Reading a minibinder interface on a Marivirga protein

A tryptophan, with its broad indole ring, stands on a helix of the target, an IPExxxVDY family protein from Marivirga. The sequence shown may be one domain of that protein, and the binder set against it has 63 residues.

Target sequence: MNKQLWQDTFSVDFQLLAISSPLADFQMAWHINEHAKFSLVRAKDHFIELKKGHFLNTSCFQHQTENISIKLLKNKLNESEGPQAFLIPEMKNIDYFLLIQDDTEELEILNVKSTLSKIKNVILVQILDANRLKSVVNLMT

Starting binder: NMSKEEYFEKILAELGMDIESLMEEFGLDEEDIETLIEIVEGMSEEEALEWVKQFIKIMKGAQ

Predicted complex (target, then binder):
Amino acid sequence: MNKQLWQDTFSVDFQLLAISSPLADFQMAWHINEHAKFSLVRAKDHFIELKKGHFLNTSCFQHQTENISIKLLKNKLNESEGPQAFLIPEMKNIDYFLLIQDDTEELEILNVKSTLSKIKNVILVQILDANRLKSVVNLMT
Amino acid sequence: NMSKEEYFEKILAELGMDIESLMEEFGLDEEDIETLIEIVEGMSEEEALEWVKQFIKIMKGAQ
């Protein structure tokens, strides 16, 4: 299928934060749990297909309840042979993405951004419009 | 004077673990272990034990 056609017809059902931080993935998950009171735990790695049946993966931490799904994804993919690959290659300077699906609408994205910005060693937290990312399909399961 | 690595090993031993078992169970490399060593270095034994228990809980939750 044409990649542009899928982007035109797909509706993103999550809110998106980008996090710049030197923290390791398990440190990031721990600090997010402490500050935002989530229960992120390590989940199966997030897999994507970059080219021609070539699959790569990256770490995934997930908070899952009946009504709320939150994923913490590392932008740098686990190493394979060759240059460093990224989940969202157009944003190589971002270290983590936090995807929030909240059916209750009780989580306010501005409050989550503010809370995460208080974490020591978090440099920047940005709210992104996922629909404007060329590589948004890489964030989808 | 106990080294920071020896301190981390002491904390793990209280939990019935060692560095090799931690690396094998959670797929951690040497850089990850150094990060963990540095995290607990500044903690009291009680704080370090609790932190490592939380870390293990986070890392086991996907399995």

Every structure and binding outcome here is a computer prediction, and none is a measurement. Each candidate makes its substitutions in the template, meaning the best binder so far, and is compared with it.

Q: Ile58, in the binder's fourth helix, packs against target Trp30 and Phe61 and forms a backbone-to-backbone hydrogen bond with target Arg42. Is predicted binding lower or higher after p.Ile58Arg?

A: Much lower, so the template stands. The model finds no reliable placement for this candidate. A long, charged side chain probably suits those aromatic rings less well than a compact hydrocarbon, and it brings positive charge near target Arg42.

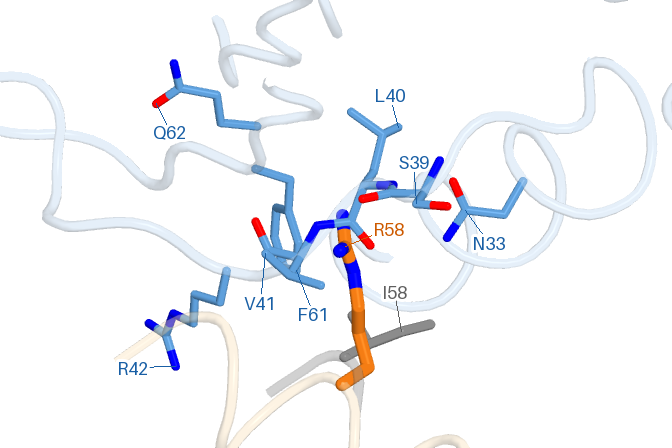
p.Ile58Arg overlaid on the template's pose near target Val41, Arg42 and Phe61, with the old side chain gray, the new one orange and target residues blue. Each close-up shows one of several predicted models, with close polar atoms joined by dashes; the text counts only contacts that most of the models share.

Q: Gly61, in the binder's closing loop, only grazes target Val41 and Arg42. Does p.Gly61Asp hurt modelled binding?

A: Yes, badly, and it is discarded. No trustworthy complex emerges, although aspartate might seem a natural partner for arginine. The loop may need glycine's small size or backbone freedom.

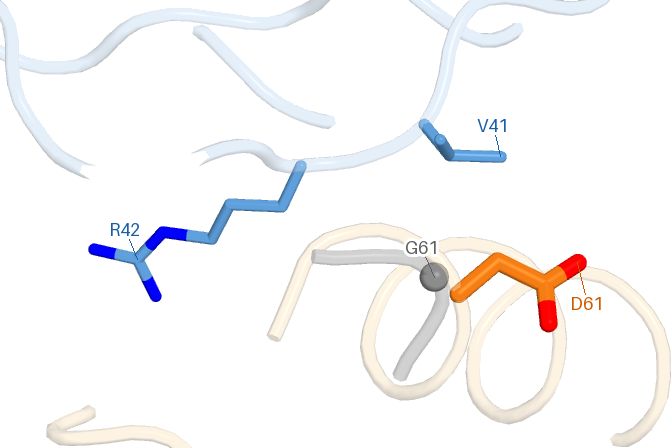
p.Gly61Asp overlaid on the template's pose, with target Val41 and Arg42.

Q: Phe55, in the binder's fourth helix, rests against target Phe26. Would p.Phe55Trp be expected to hurt how the binder sticks?

A: Yes, it is predicted to hurt greatly, and Phe55 stays. The binder's position becomes uncertain. Tryptophan is still aromatic, but its double ring may be too large for this space.

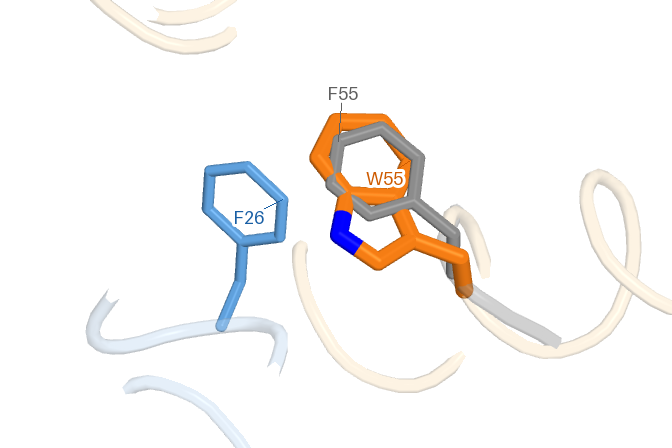
p.Phe55Trp overlaid on the template's pose, with target Phe26.

Q: Thr35, in the binder's third helix, lies against target Phe26 and Gln27. With p.Thr35Tyr, does the binder become less sticky in the model?

A: Yes, far less sticky in the model, so Thr35 remains. No dependable pose is found. A bulky ring in place of a short side chain plausibly holds this helix away from the target.

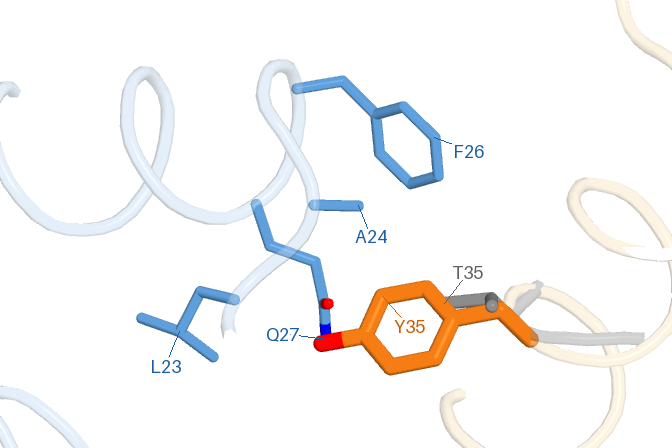
p.Thr35Tyr overlaid on the template's pose, with target Leu23, Ala24, Phe26 and Gln27.

Q: Glu50, in the binder's fourth helix, makes no lasting contact with the target. Is computed binding lower or higher after p.Glu50Tyr?

A: Much higher, and this candidate becomes the template. Tyr50 makes no lasting contact either, and binder Gln54 loses its hydrogen bond to target Trp30, so the contacts do not explain the gain. Removing a negative charge in the vicinity of target Glu34 is one possibility.

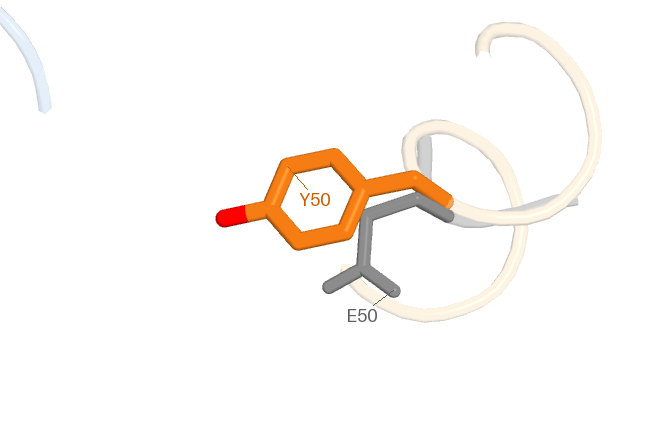
p.Glu50Tyr, with no target residue near enough to be drawn.

Q: Leu36, in the binder's third helix, leans on target Phe26. Does p.Leu36Val hurt predicted binding?

A: No, it helps, and Val36 is carried forward. Valine still meets target Phe26. Elsewhere, binder Tyr50 gains a hydrogen bond to target Glu34, and binder Ile58 now packs against target Ala29. The shorter side chain may let the whole binder settle more closely.

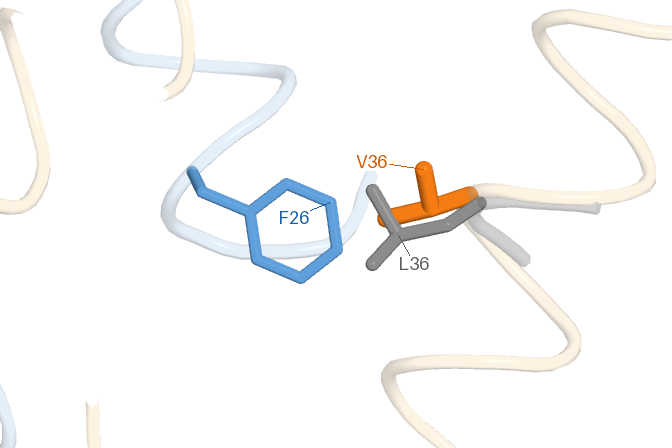
p.Leu36Val beside target Phe26.

Q: Binder Tyr50 now lies against target Trp30 and Glu34 and hydrogen-bonds to the latter. Would p.Tyr50Pro be expected to hurt how the binder sticks?

A: Yes, the predicted loss is large, and Tyr50 stays. The model cannot dock this candidate with confidence. Proline offers neither the aromatic ring nor the hydroxyl, and it is likely to disturb the fourth helix as well.

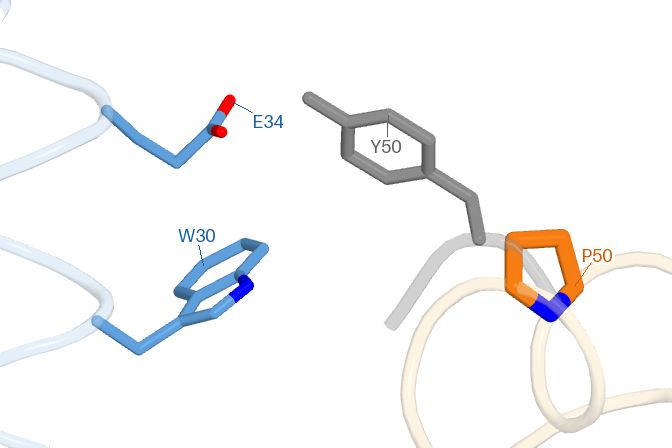
p.Tyr50Pro with target Trp30 and Glu34.

Q: Ile39, in the binder's third helix, packs against target Gln27. With p.Ile39Leu, is the binder predicted to become less sticky?

A: Yes, much less, so the template is unchanged. The complex has no reliable arrangement. The two residues are isomers, which points to shape: isoleucine branches next to the backbone, whereas leucine carries its bulk farther out, where it may not fit.

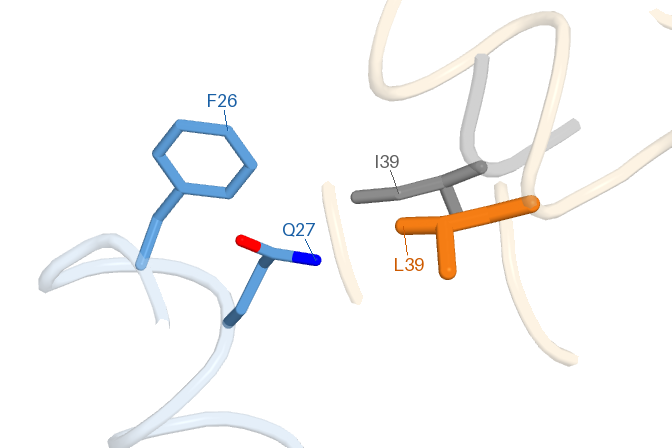
p.Ile39Leu with target Phe26 and Gln27.

Q: Ala62, in the binder's closing loop, just brushes target Val41 and Arg42. Is modelled binding lower or higher after p.Ala62Met?

A: Far lower, and the substitution is dropped. Methionine does pack against target Val41, so the contacts alone do not account for the loss. A long, flexible side chain may unsettle this end of the binder.

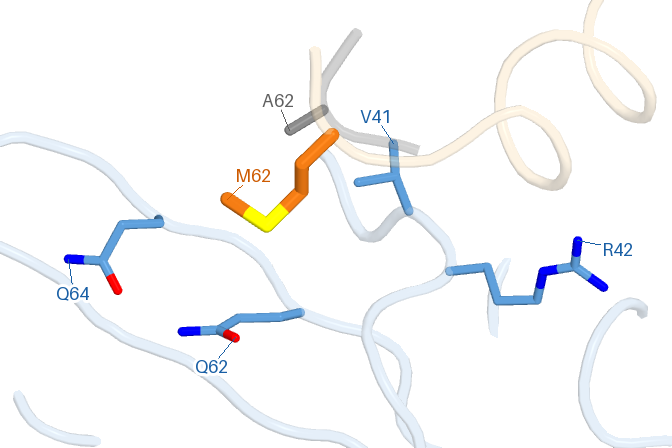
p.Ala62Met with target Val41, Arg42, Gln62 and Gln64.

Q: Binder Phe55 still sits against target Phe26. Does p.Phe55Tyr hurt computed binding?

A: Yes, severely, and phenylalanine is retained. One added hydroxyl leaves the model without a convincing pose. Tyrosine and tryptophan are both larger than phenylalanine and both bring a polar group, suggesting a snug, nonpolar space.

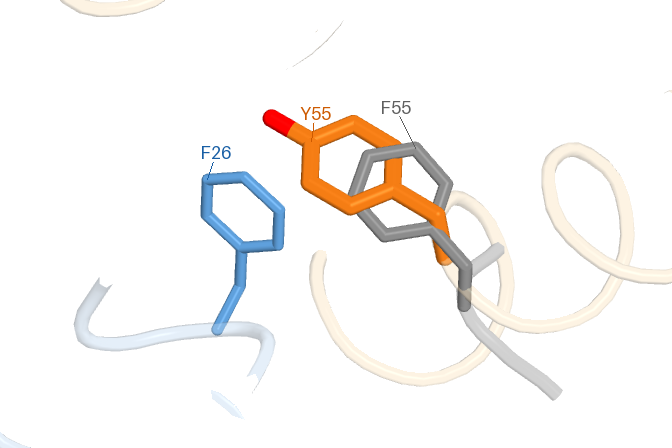
p.Phe55Tyr beside target Phe26.

Q: Binder Tyr50 has its ring against target Trp30 and a hydrogen bond to target Glu34. Would p.Tyr50Glu, which restores the starting residue, be expected to hurt how the binder sticks?

A: Yes, it is predicted to hurt a great deal, and Tyr50 is kept. No secure placement is found, even with binder Val36 present. Glutamate gives up the ring and probably repels target Glu34, in keeping with the earlier gain from the opposite substitution.

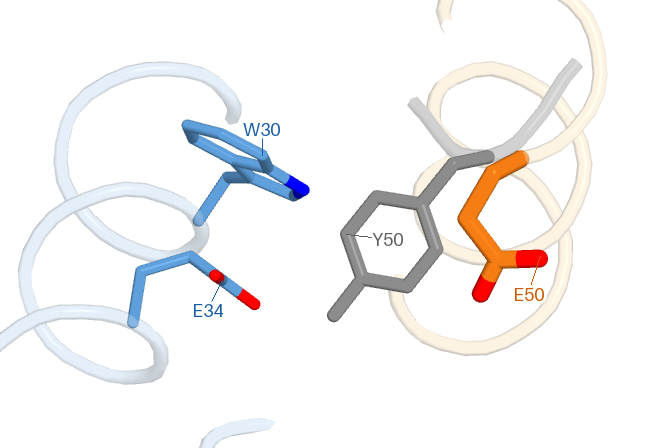
p.Tyr50Glu with target Trp30 and Glu34.

Q: Binder Ile58 now touches target Ala29, Trp30 and Phe61 and keeps its backbone bond to target Arg42. With p.Ile58Ala, does the binder become less sticky in the model?

A: Yes, far less, so Ile58 stays. The pose is no longer well defined. Alanine has the same backbone groups, so the likely cost is an unfilled hydrophobic hollow. Taken with the arginine result, this suggests a need for both nonpolar character and sufficient bulk.

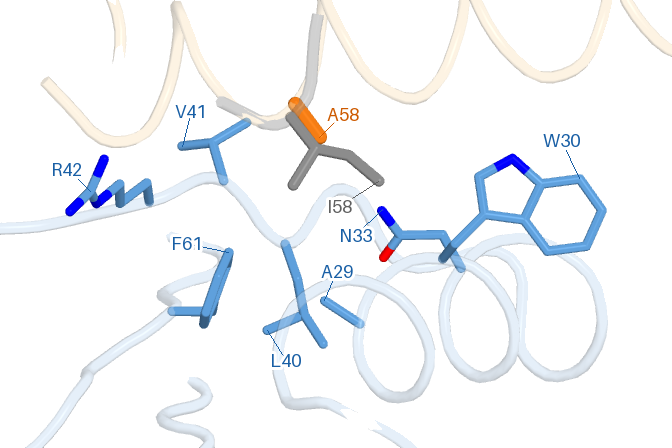
p.Ile58Ala overlaid on the template's pose, with target residues including Ala29, Trp30, Arg42 and Phe61.

Q: Trp51, in the binder's fourth helix, packs against target Trp30. Is predicted binding lower or higher after p.Trp51Leu?

A: Much lower, and the template holds. The model settles on no credible complex. Leucine is hydrophobic, but it probably cannot replace the broad face that one indole presents to another.

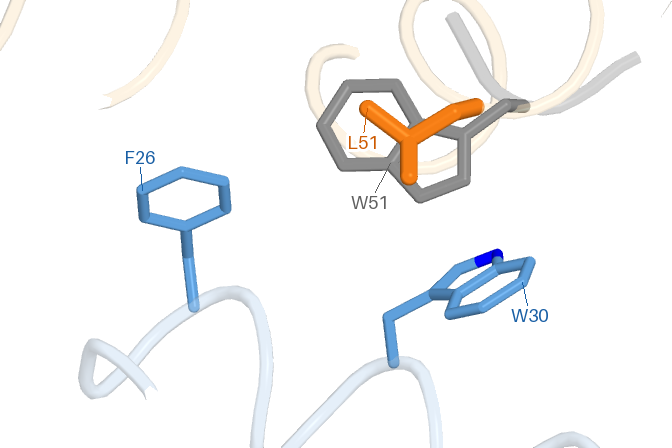
p.Trp51Leu with target Phe26 and Trp30.

Q: The binder's own Phe26, in its second helix, makes a backbone hydrogen bond to target Arg42, while binder Ala62 lightly touches target Val41 and Arg42. Does p.Phe26Leu/p.Ala62Pro hurt modelled binding?

A: No, it helps, and both substitutions enter the template. Leu26 preserves the bond to target Arg42, Pro62 packs against target Val41, and binder Trp51 gains a hydrogen bond to target Trp30 that involves the backbone. Compact, rigid proline might steady the loop in a way methionine cannot, but neither substitution is tested alone, so the credit belongs to the pair.

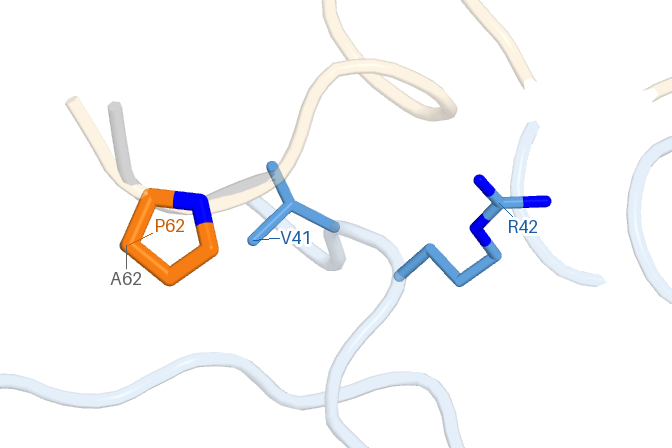
p.Ala62Pro with target Val41 and Arg42.

Q: Binder Ile39 still rests on target Gln27. Would p.Ile39Thr be expected to hurt how the binder sticks?

A: No, it should actually help, and Thr39 joins the template. Threonine hydrogen-bonds to target Gln27, and binder Thr35 picks up the packing against that residue that it has in the starting design. Unlike leucine, threonine keeps isoleucine's branch next to the backbone, and its hydroxyl is a plausible partner for the glutamine amide.

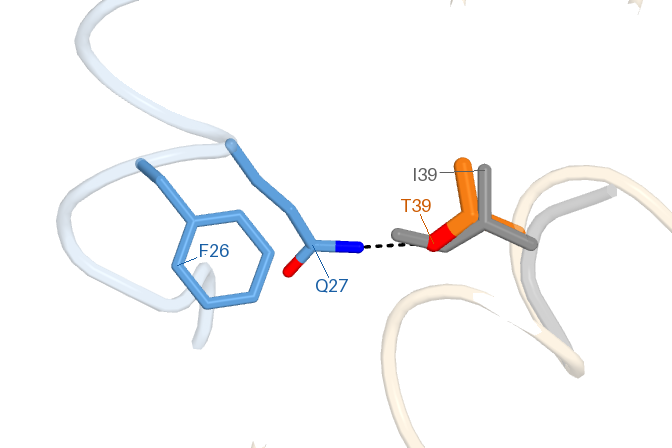
p.Ile39Thr with target Phe26 and Gln27.

Q: Binder Leu26 holds a backbone hydrogen bond to target Arg42, and binder Gln54, in the fourth helix, lies against target Trp30. With p.Leu26Lys/p.Gln54Asp, is the binder predicted to become less sticky?

A: Yes, much less, and neither substitution is kept. The model cannot place this candidate reliably. Lysine may be repelled by target Arg42, while aspartate may cover target Trp30 poorly and sit too near target Glu34. Either or both could be responsible.

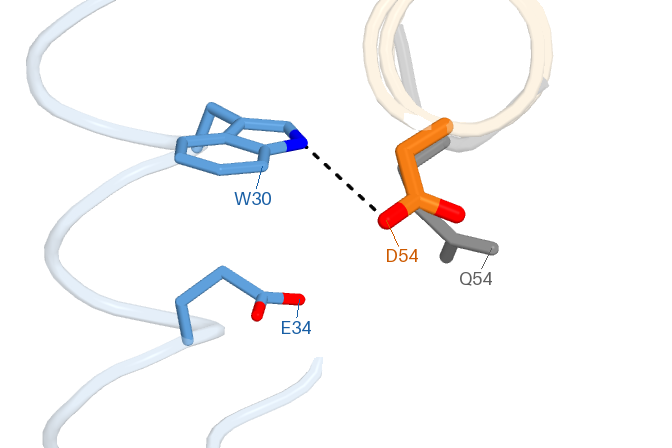
p.Gln54Asp with target Trp30 and Glu34.

The best design overall carries p.Phe26Leu/p.Leu36Val/p.Ile39Thr/p.Glu50Tyr/p.Ala62Pro. It is predicted to bind far better than the starting binder, and its interface is modelled with confidence.

Final binder: NMSKEEYFEKILAELGMDIESLMEELGLDEEDIETVIETVEGMSEEEALYWVKQFIKIMKGPQ

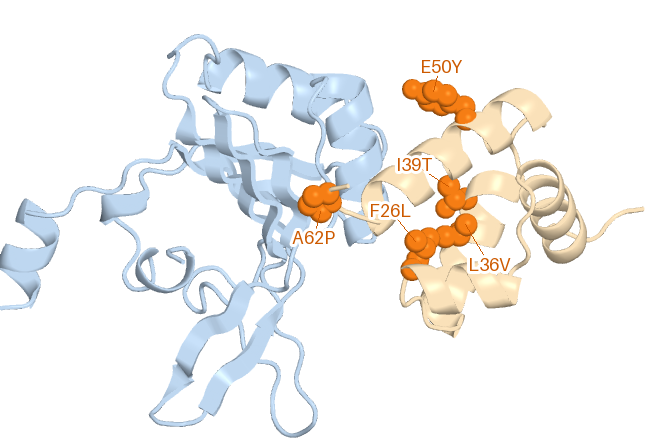
The whole final complex, with the target pale blue, the binder pale orange and the side chains that differ from the start as orange spheres.

The predictions favor a binder that fits closely around target Phe26 and Trp30. Binder Asp32, Thr35, Val36, Trp51 and Phe55 surround the phenylalanine, with short side chains preferred at 35 and 36 and an unmodified phenyl ring at 55. Binder Tyr50, Trp51, Gln54 and Ile58 cover the tryptophan, with aromatic rings preferred at 50 and 51. Position 58 appears to need a substantial nonpolar side chain, reaching target Ala29 and Phe61 as well.

At the polar edges, the predictions favor neutral hydroxyl side chains: binder Thr39 for target Gln27 and binder Tyr50 for target Glu34. Target Arg42 is held by backbone hydrogen bonds involving binder Leu26, Ile58 and Met59, with Met59 also packing against target Arg42 and Phe61. Binder Leu26 and Pro62, the latter resting on target Val41, are supported only as a pair.

The predictions disfavor larger rings at binder positions 35 and 55, leucine at 39 or 51, proline or glutamate at 50, arginine or alanine at 58, aspartate at 61, methionine at 62, and lysine at 26 combined with aspartate at 54.